Nanobody variants against a CdiI immunity protein domain-containing protein

Target sequence: MSIYSNIDKYIDYFSNTNREFCIIVSGYPEYEDELYNFIDEVYKSDLLKKDYRPYLESLEDSEELFNIIGTEEIIEYIDMADFETVKALLTYYVRWHRFDDEAWEWVAETGIFFKLLNRIKEIVG

Starting nanobody (VHH), numbered sequentially: QVQLVESGGGLVQAEGSLRLSCLVSGDTFSSIILGWYRQAPGKQREFVARILSSGKTRYADSVRGRFTISKDNSKKTLYLQMGSLQPEDTAVYYCRLFGFGSYWGQGTQVTVSS

A model of the two together, with the target as the first chain:
């Protein structure tokens, strides 16, 4: 099933930012199955923009974007982003796991995954 | 526009304690995610601790039980209370703001002697 056919399910999942998205087992995060399924579907989809960092750095507003410090401001930025930018942002946050295996928890808890998915749904229809 | 200023580093004997501080300039301190990283000589920068906007904390395994991250919203200050320090904790400690871009302080040196 494509991520697009499941998008409402994932929007509902990420809508509860107080959810315990992972627990720590033997020093490593163990995420909920729904979150692992979401990540897997992103990797299998056309939402994964492999050249996301050069793309984001090439944006006319890249200086403003890279100076955003608060989660409210990044959520406002996403609200106005076009489809290619949303794909780059989604990829950026999904790939943060390579540097911090607990990153998906804080991305989910701040509402960033929720906002990205809602923006995708708005654009795709 | 936002600045992160660390303090509290220094030289300390093994088994000693230090408290690091990071003063954050800006209007949205309570709604941001803050953390500590460290870099020992010749090593990659590594995660130490993070405090989420909800107040939830996370720690690297190497420091769990010995270090405590906290914040004081009224003082716009992030803290790292470090206990039971060992020579392996010797590093430059960096305050980090988890914004979109890279927001790091300049770092504060912690040196733990045997």
């Amino acid at each position: 099933m494509s991520i697009y056919s499941n998008i409402d399910k994932y929007i509902d999942y990420f809508s509860n930012t107080n959810r315990e998205f992972c627990i720590i087992v033997s020093g490593y995060p163990e995420y909920e199955d729904e979150l692992y399924n979401f990540i897997d579907e992103v990797y299998k989809s056309d939402l994964l923009k492999k050249d996301y960092r050069p793309y984001l750095e090439s944006l006319e507003d890249s200086e403003e974007l890279f100076n955003i410090i608060g989660t409210e401001e990044i959520i406002e930025y996403i609200d106005m982003a076009d489809f290619e930018t949303v794909k780059a942002l989604l990829t950026y946050y999904v790939r943060w796991h390579r540097f911090d295996d607990e990153a998906w928890e804080w991305v989910a808890e701040t509402g960033i995954f929720f906002k990205l998915l809602n923006r995708i749904k708005e654009i795709v229809g | 526009q936002v600045q992160l200023v660390e303090s509290g580093g220094g030289l300390v004997q093994a088994e000693g304690s230090l408290r690091l501080s990071c003063l954050v300039s800006g209007d949205t301190f309570s709604s941001i995610i803050l953390g500590w990283y460290r870099q020992a000589p010749g090593k990659q920068r590594e995660f130490v601790a993070r405090i989420l906007s909800s107040g939830k904390t996370r720690y690297a395994d190497s420091v769990r039980g010995r270090f405590t991250i906290s914040k004081d919203n009224s003082k716009k200050t992030l803290y790292l209370q470090m206990g039971s320090l060992q020579p392996e904790d010797t590093a430059v400690y960096y305050c980090r703001l988890f914004g979109f871009g890279s927001y790091w302080g300049q770092g504060t040196q912690v040196t733990v002697s045997s």

All structures and effects of sequence changes are inferred by computation, not measured.

Step 1. I32->V + Y59->R edits the binder's CDR1 and CDR2. The starting design has no reliable pose, so neither original residue has assignable contacts. The predicted verdict is beneficial, and the variant becomes the template, the best design so far. V32 packs against target I69, while R59 makes no consistent contact. The hydrophobic pairing may help, but the two edits are not separated.

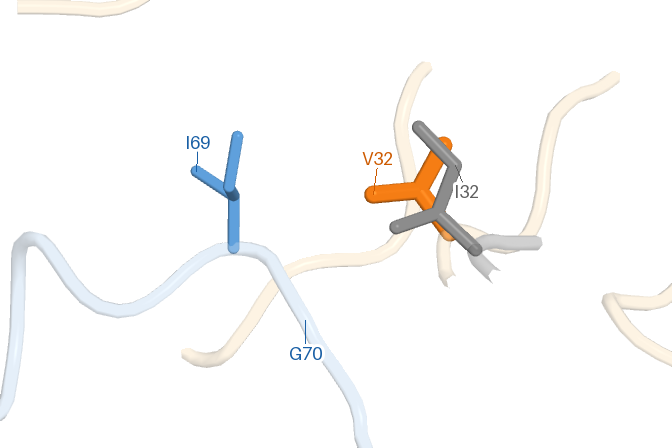
I32->V near target I69 and G70, with the old side chain gray, the new one orange and target residues blue. Dashes in these pictures mark polar contacts in a single prediction; the text goes by what most predictions agree on, which may be fewer bonds.

Step 2. L52->E replaces a CDR2 leucine that rests on target W106 and E109. Predicted binding moves downward, and the template stands. The variant has no dependable pose. Glutamate probably gives up nonpolar contact with W106 while bringing negative charge close to E109.

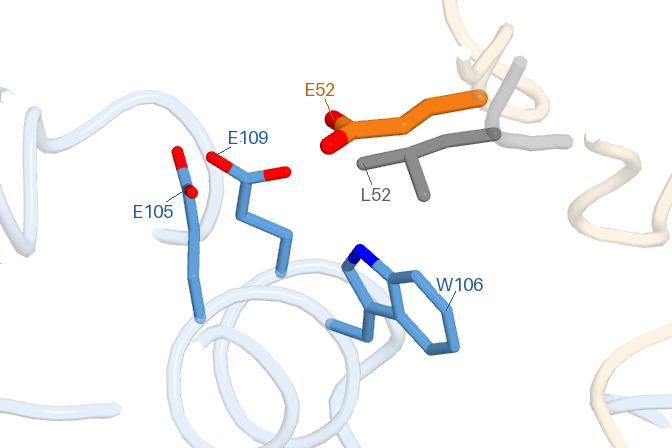
L52->E with target E105, W106 and E109.

Step 3. I33->Y + R58->H changes a CDR1 residue touching target T71, W106 and T110, and a CDR2 residue salt-bridged to target E20 and E105. Following these edits, the complex shows severely impaired predicted binding, and both are dropped. Its pose is uncertain. Tyrosine may be too bulky, and mostly neutral histidine is a poor substitute in salt bridges; either could be responsible.

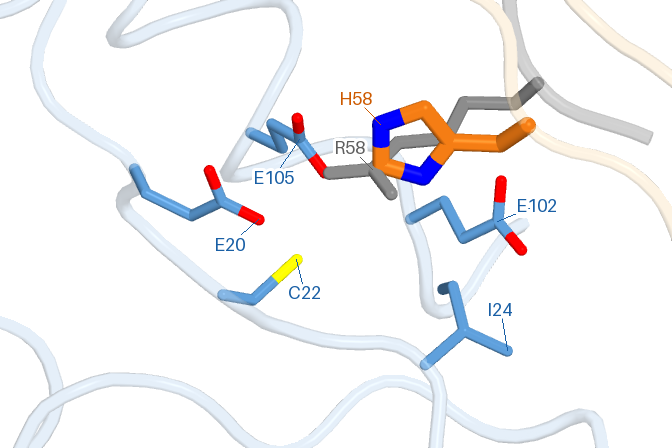
R58->H with target E20, C22, I24, E102 and E105.

Step 4. R50->S + L97->I alters CDR2 and CDR3. R50 forms salt bridges with target D100, E102 and E105 and lies against W106, while L97 touches target I69. The pair greatly hurts predicted binding and is discarded. No reliable pose remains. Serine cannot pair with the acidic cluster as arginine does, a plausible cause, although isoleucine's different branching may contribute.

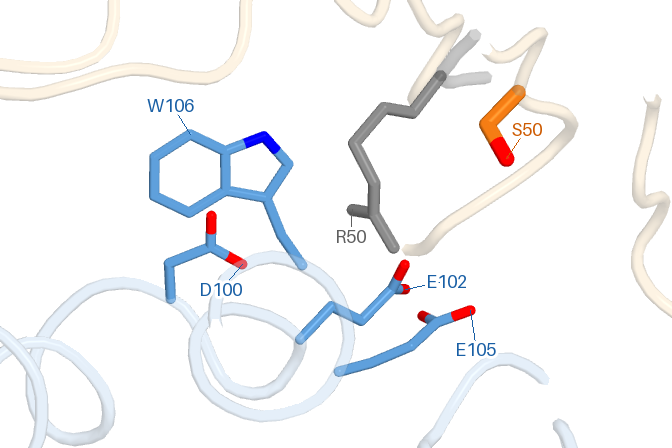
R50->S with target D100, E102, E105 and W106.

Step 5. S54->R + Y103->L replaces a CDR2 serine with no consistent target contact and a CDR3 tyrosine that hydrogen-bonds to the target's F66 backbone and packs against I69. Relative to the template, the modelled interaction is much weaker, and neither edit is kept. The binder cannot be placed with confidence. Leucine lacks tyrosine's ring and hydroxyl, which may matter, but an effect of R54 cannot be excluded.

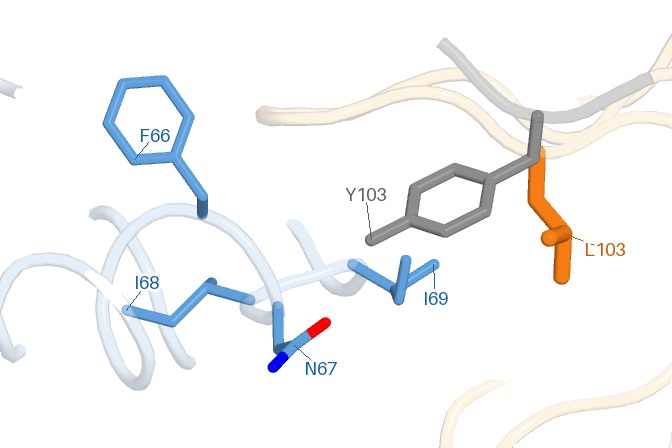
Y103->L with target F66, N67, I68 and I69.

Step 6. I33->R changes only the CDR1 residue that contacts target T71, W106 and T110. With this edit, predicted binding weakens sharply, so I33 stays. No dependable pose emerges. Although the target is acidic nearby, this site seems to lack room for a long, charged side chain, consistent with the result for the tyrosine-containing variant in step 3.

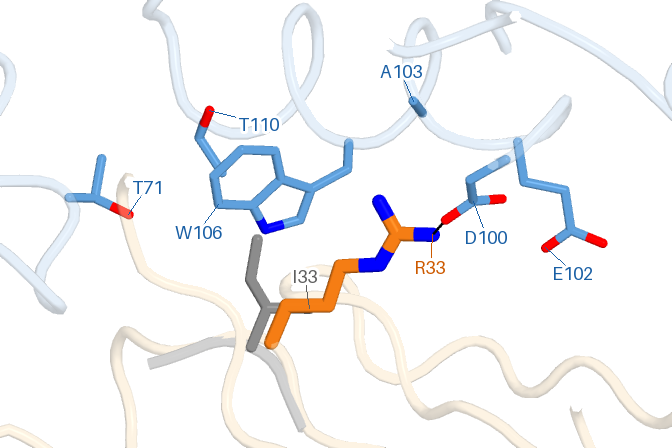
I33->R with target T71, D100, E102, W106 and T110.

Step 7. G101->T adds a side chain to a CDR3 position that only grazes target F66 and Y92. The computed verdict is beneficial, and the variant becomes the template. T101 now packs against F66, while binder F100 loses contact with target L56 and I74. The added packing, perhaps with a stiffer loop, appears to outweigh those losses.

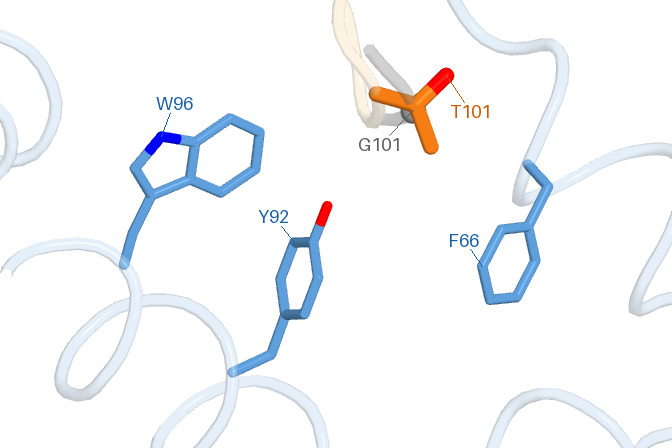
G101->T with target F66, Y92 and W96.

Step 8. R50->G + K56->M replaces two basic CDR2 residues. In this template, R50 pairs with target E102 and E105 and touches W106, and K56 pairs with target E20, E105 and E109. Predicted binding moves steeply downward, and the template is retained. The pose becomes unreliable. Removing two positive charges from an acidic surface is the likely cause, though their shares are unknown.

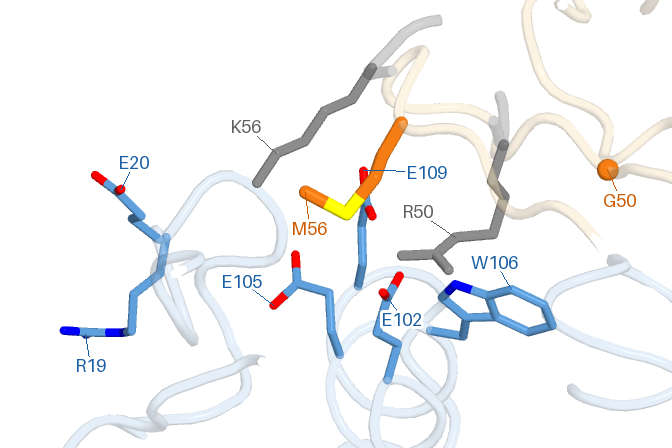
R50->G + K56->M with target E20, E102, E105, W106 and E109.

Step 9. L52->G + R58->D also edits CDR2, where L52 rests on target W106 and E109, and R58 touches target I24 and forms a salt bridge with E105. Following these edits, modelled binding is heavily impaired, and both are rejected. There is no trustworthy pose. Glycine removes the packing side chain and aspartate presents a like charge to E105, so both may be costly.

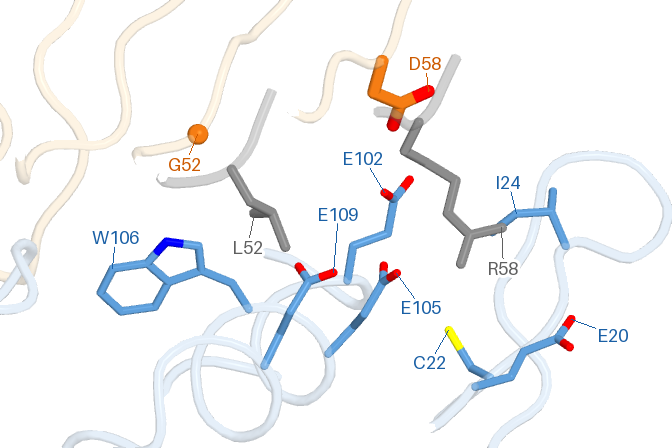
L52->G + R58->D with target E20, I24, E105, W106 and E109.

Step 10. F100->L changes a CDR3 residue seated among target L65, F66, L89, Y92 and Y93, whose backbone hydrogen-bonds to Y92 and the I68 backbone. The edit is expected to hurt binding greatly and is dropped. L100 keeps most of these contacts but loses L89 and the bond to I68. Binder T101 also leaves F66, while R58 gains a salt bridge with target E102. Leucine probably underfills a pocket suited to an aromatic ring.

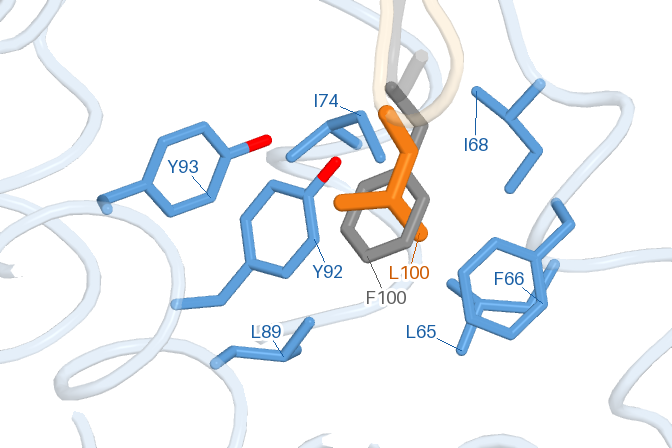
F100->L with target L65, F66, I68, L89, Y92 and Y93.

Step 11. G99->L enlarges a CDR3 residue that lightly brushes target I68, I69, I74 and W96. Relative to the template, the predicted interaction is far weaker, so glycine stays. The variant lacks a reliable pose. Despite the hydrophobic surroundings, there may be no space for leucine, or the loop may need glycine's flexibility to position F100.

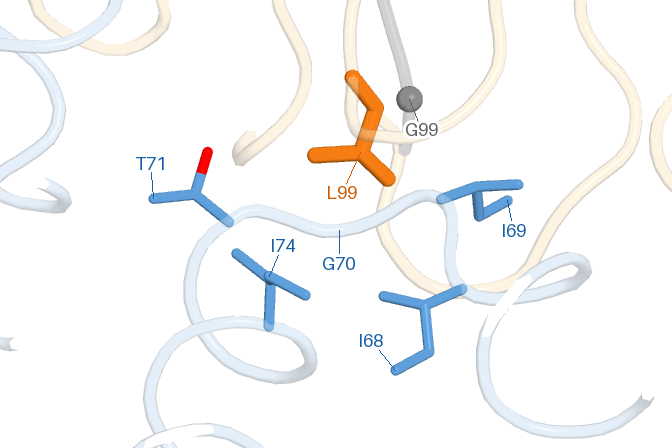
G99->L with target I68, I69, G70, T71 and I74.

Step 12. F98->N + Y103->K replaces two CDR3 aromatics. F98 lies against target W106, while Y103 touches target I69 and hydrogen-bonds to the F66 backbone. With these edits, computed binding weakens greatly, and neither is adopted. N98 only skims target I69 and W106, and K103 only skims F66, N67 and I69. Binder R50 trades its salt bridge with target E105 for one with D100. Lost aromatic packing at either or both positions is a likely explanation.

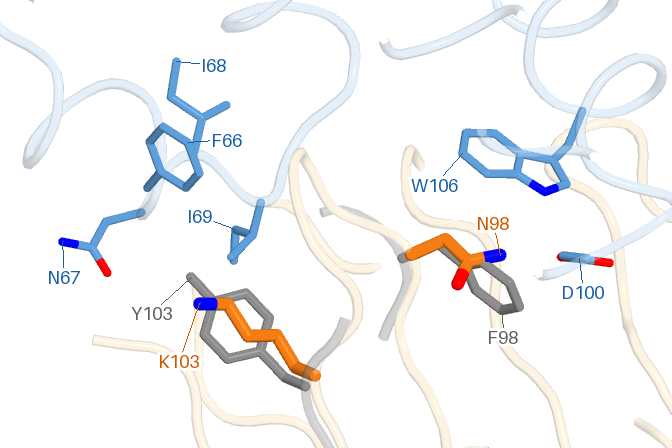
F98->N + Y103->K with target F66, N67, I69 and W106.

Step 13. L52->Y + R58->K changes the CDR2 residues that contact target W106 and E109, and I24 and E105, respectively. The predicted verdict is beneficial, and both edits enter the template. Y52 preserves the packing and adds a hydrogen bond to target E105. K58 forms salt bridges with target E20 and E105 and hydrogen-bonds to the C22 backbone, while binder I33 loses contact with W106. Adding polar bonds while retaining packing and charge probably helps, though neither edit can be credited alone.

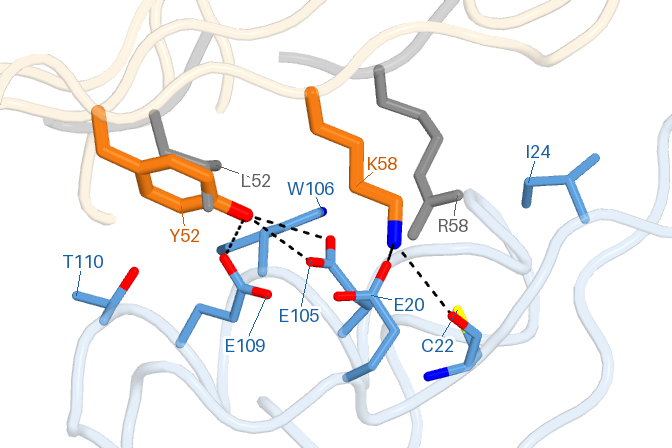
L52->Y + R58->K with target E20, C22, E105, W106 and E109.

Step 14. V32->M + R50->W replaces the CDR1 valine on target I69 and the CDR2 arginine that pairs with target E102 and E105 and touches W106. Predicted binding moves sharply downward, and the template is unchanged. The pose is unresolved. As with serine and glycine at position 50, lost charge is a plausible cause, although the added bulk of either new residue could also interfere.

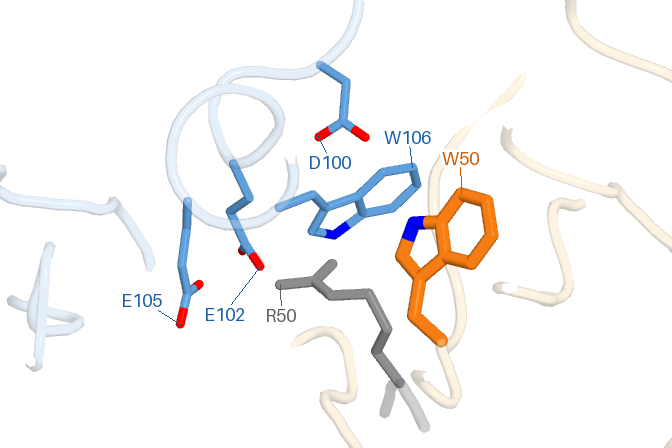
R50->W with target D100, E102, E105 and W106.

Step 15. I33->V shortens a CDR1 side chain that now packs only against target T110. Following this edit, the complex shows improved predicted binding and becomes the template. V33 just grazes target T71 and T110, but binder Y52 gains packing on T110 and K56 gains a hydrogen bond to the target's R19 backbone. The smaller residue may let CDR2 settle closer, which fits the results with larger residues here.

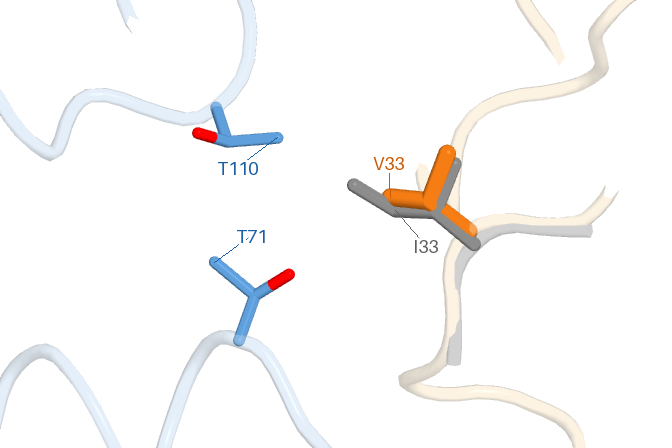
I33->V with target T71 and T110.

Step 16. S102->G removes a CDR3 side chain in marginal contact with target W96. The edit hurts predicted binding, and serine is kept. G102 likewise only grazes W96, while binder framework residue V2 loses contact with target I69. The local contacts do not explain the decline; added loop flexibility is one possibility.

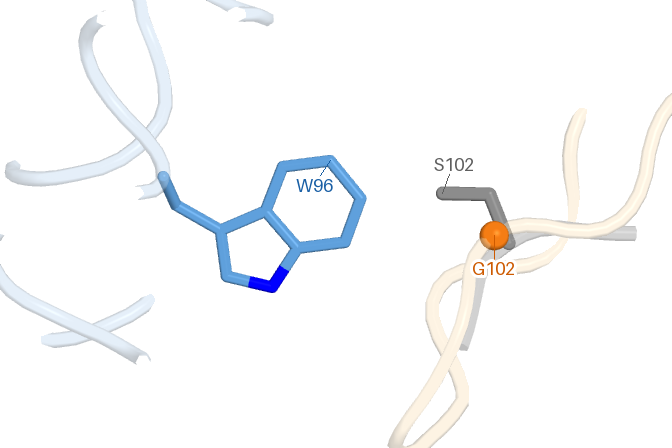
S102->G with target W96.

The best design overall is the step 15 template, which carries I32->V + I33->V + L52->Y + R58->K + Y59->R + G101->T. It has a confidently modelled interface and far better predicted binding than the start.

Final sequence: QVQLVESGGGLVQAEGSLRLSCLVSGDTFSSVVLGWYRQAPGKQREFVARIYSSGKTKRADSVRGRFTISKDNSKKTLYLQMGSLQPEDTAVYYCRLFGFTSYWGQGTQVTVSS

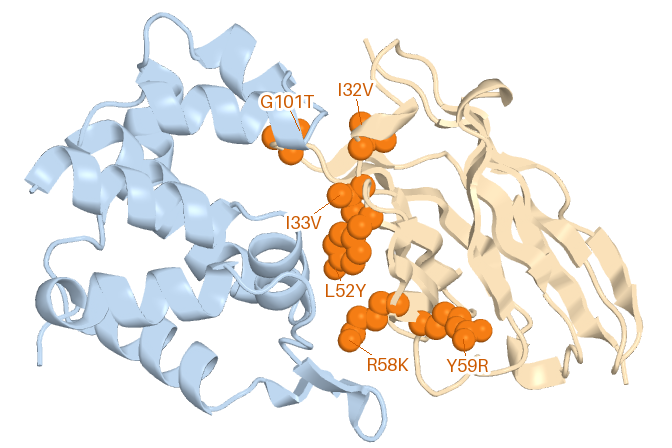
The final complex, with the target pale blue, the binder pale orange and side chains that differ from the start as orange spheres.

The predictions favor a binder that serves two regions of this target. The hydrophobic pocket formed by target L65, F66, L89, Y92 and Y93 prefers binder F100 to leucine, with glycine before it and threonine after it, against F66. Binder V2, V32, L97 and Y103 surround target I69, and F98 covers target W106.

The acidic region favors positive partners: binder R50 for target E102 and E105, K56 for E109, K58 for E20, and R96 for D100. Binder Y52 suits the boundary, combining packing on target W106 with a hydrogen bond to E105, and position 33 does best with compact valine.

The predictions argue against bulk at binder positions 33 and 99, acid at 52, and glycine at 102. They also disfavor variants that remove positive charge at 50, 56 or 58, or aromatic rings at 98 or 103, although that evidence comes only from paired edits.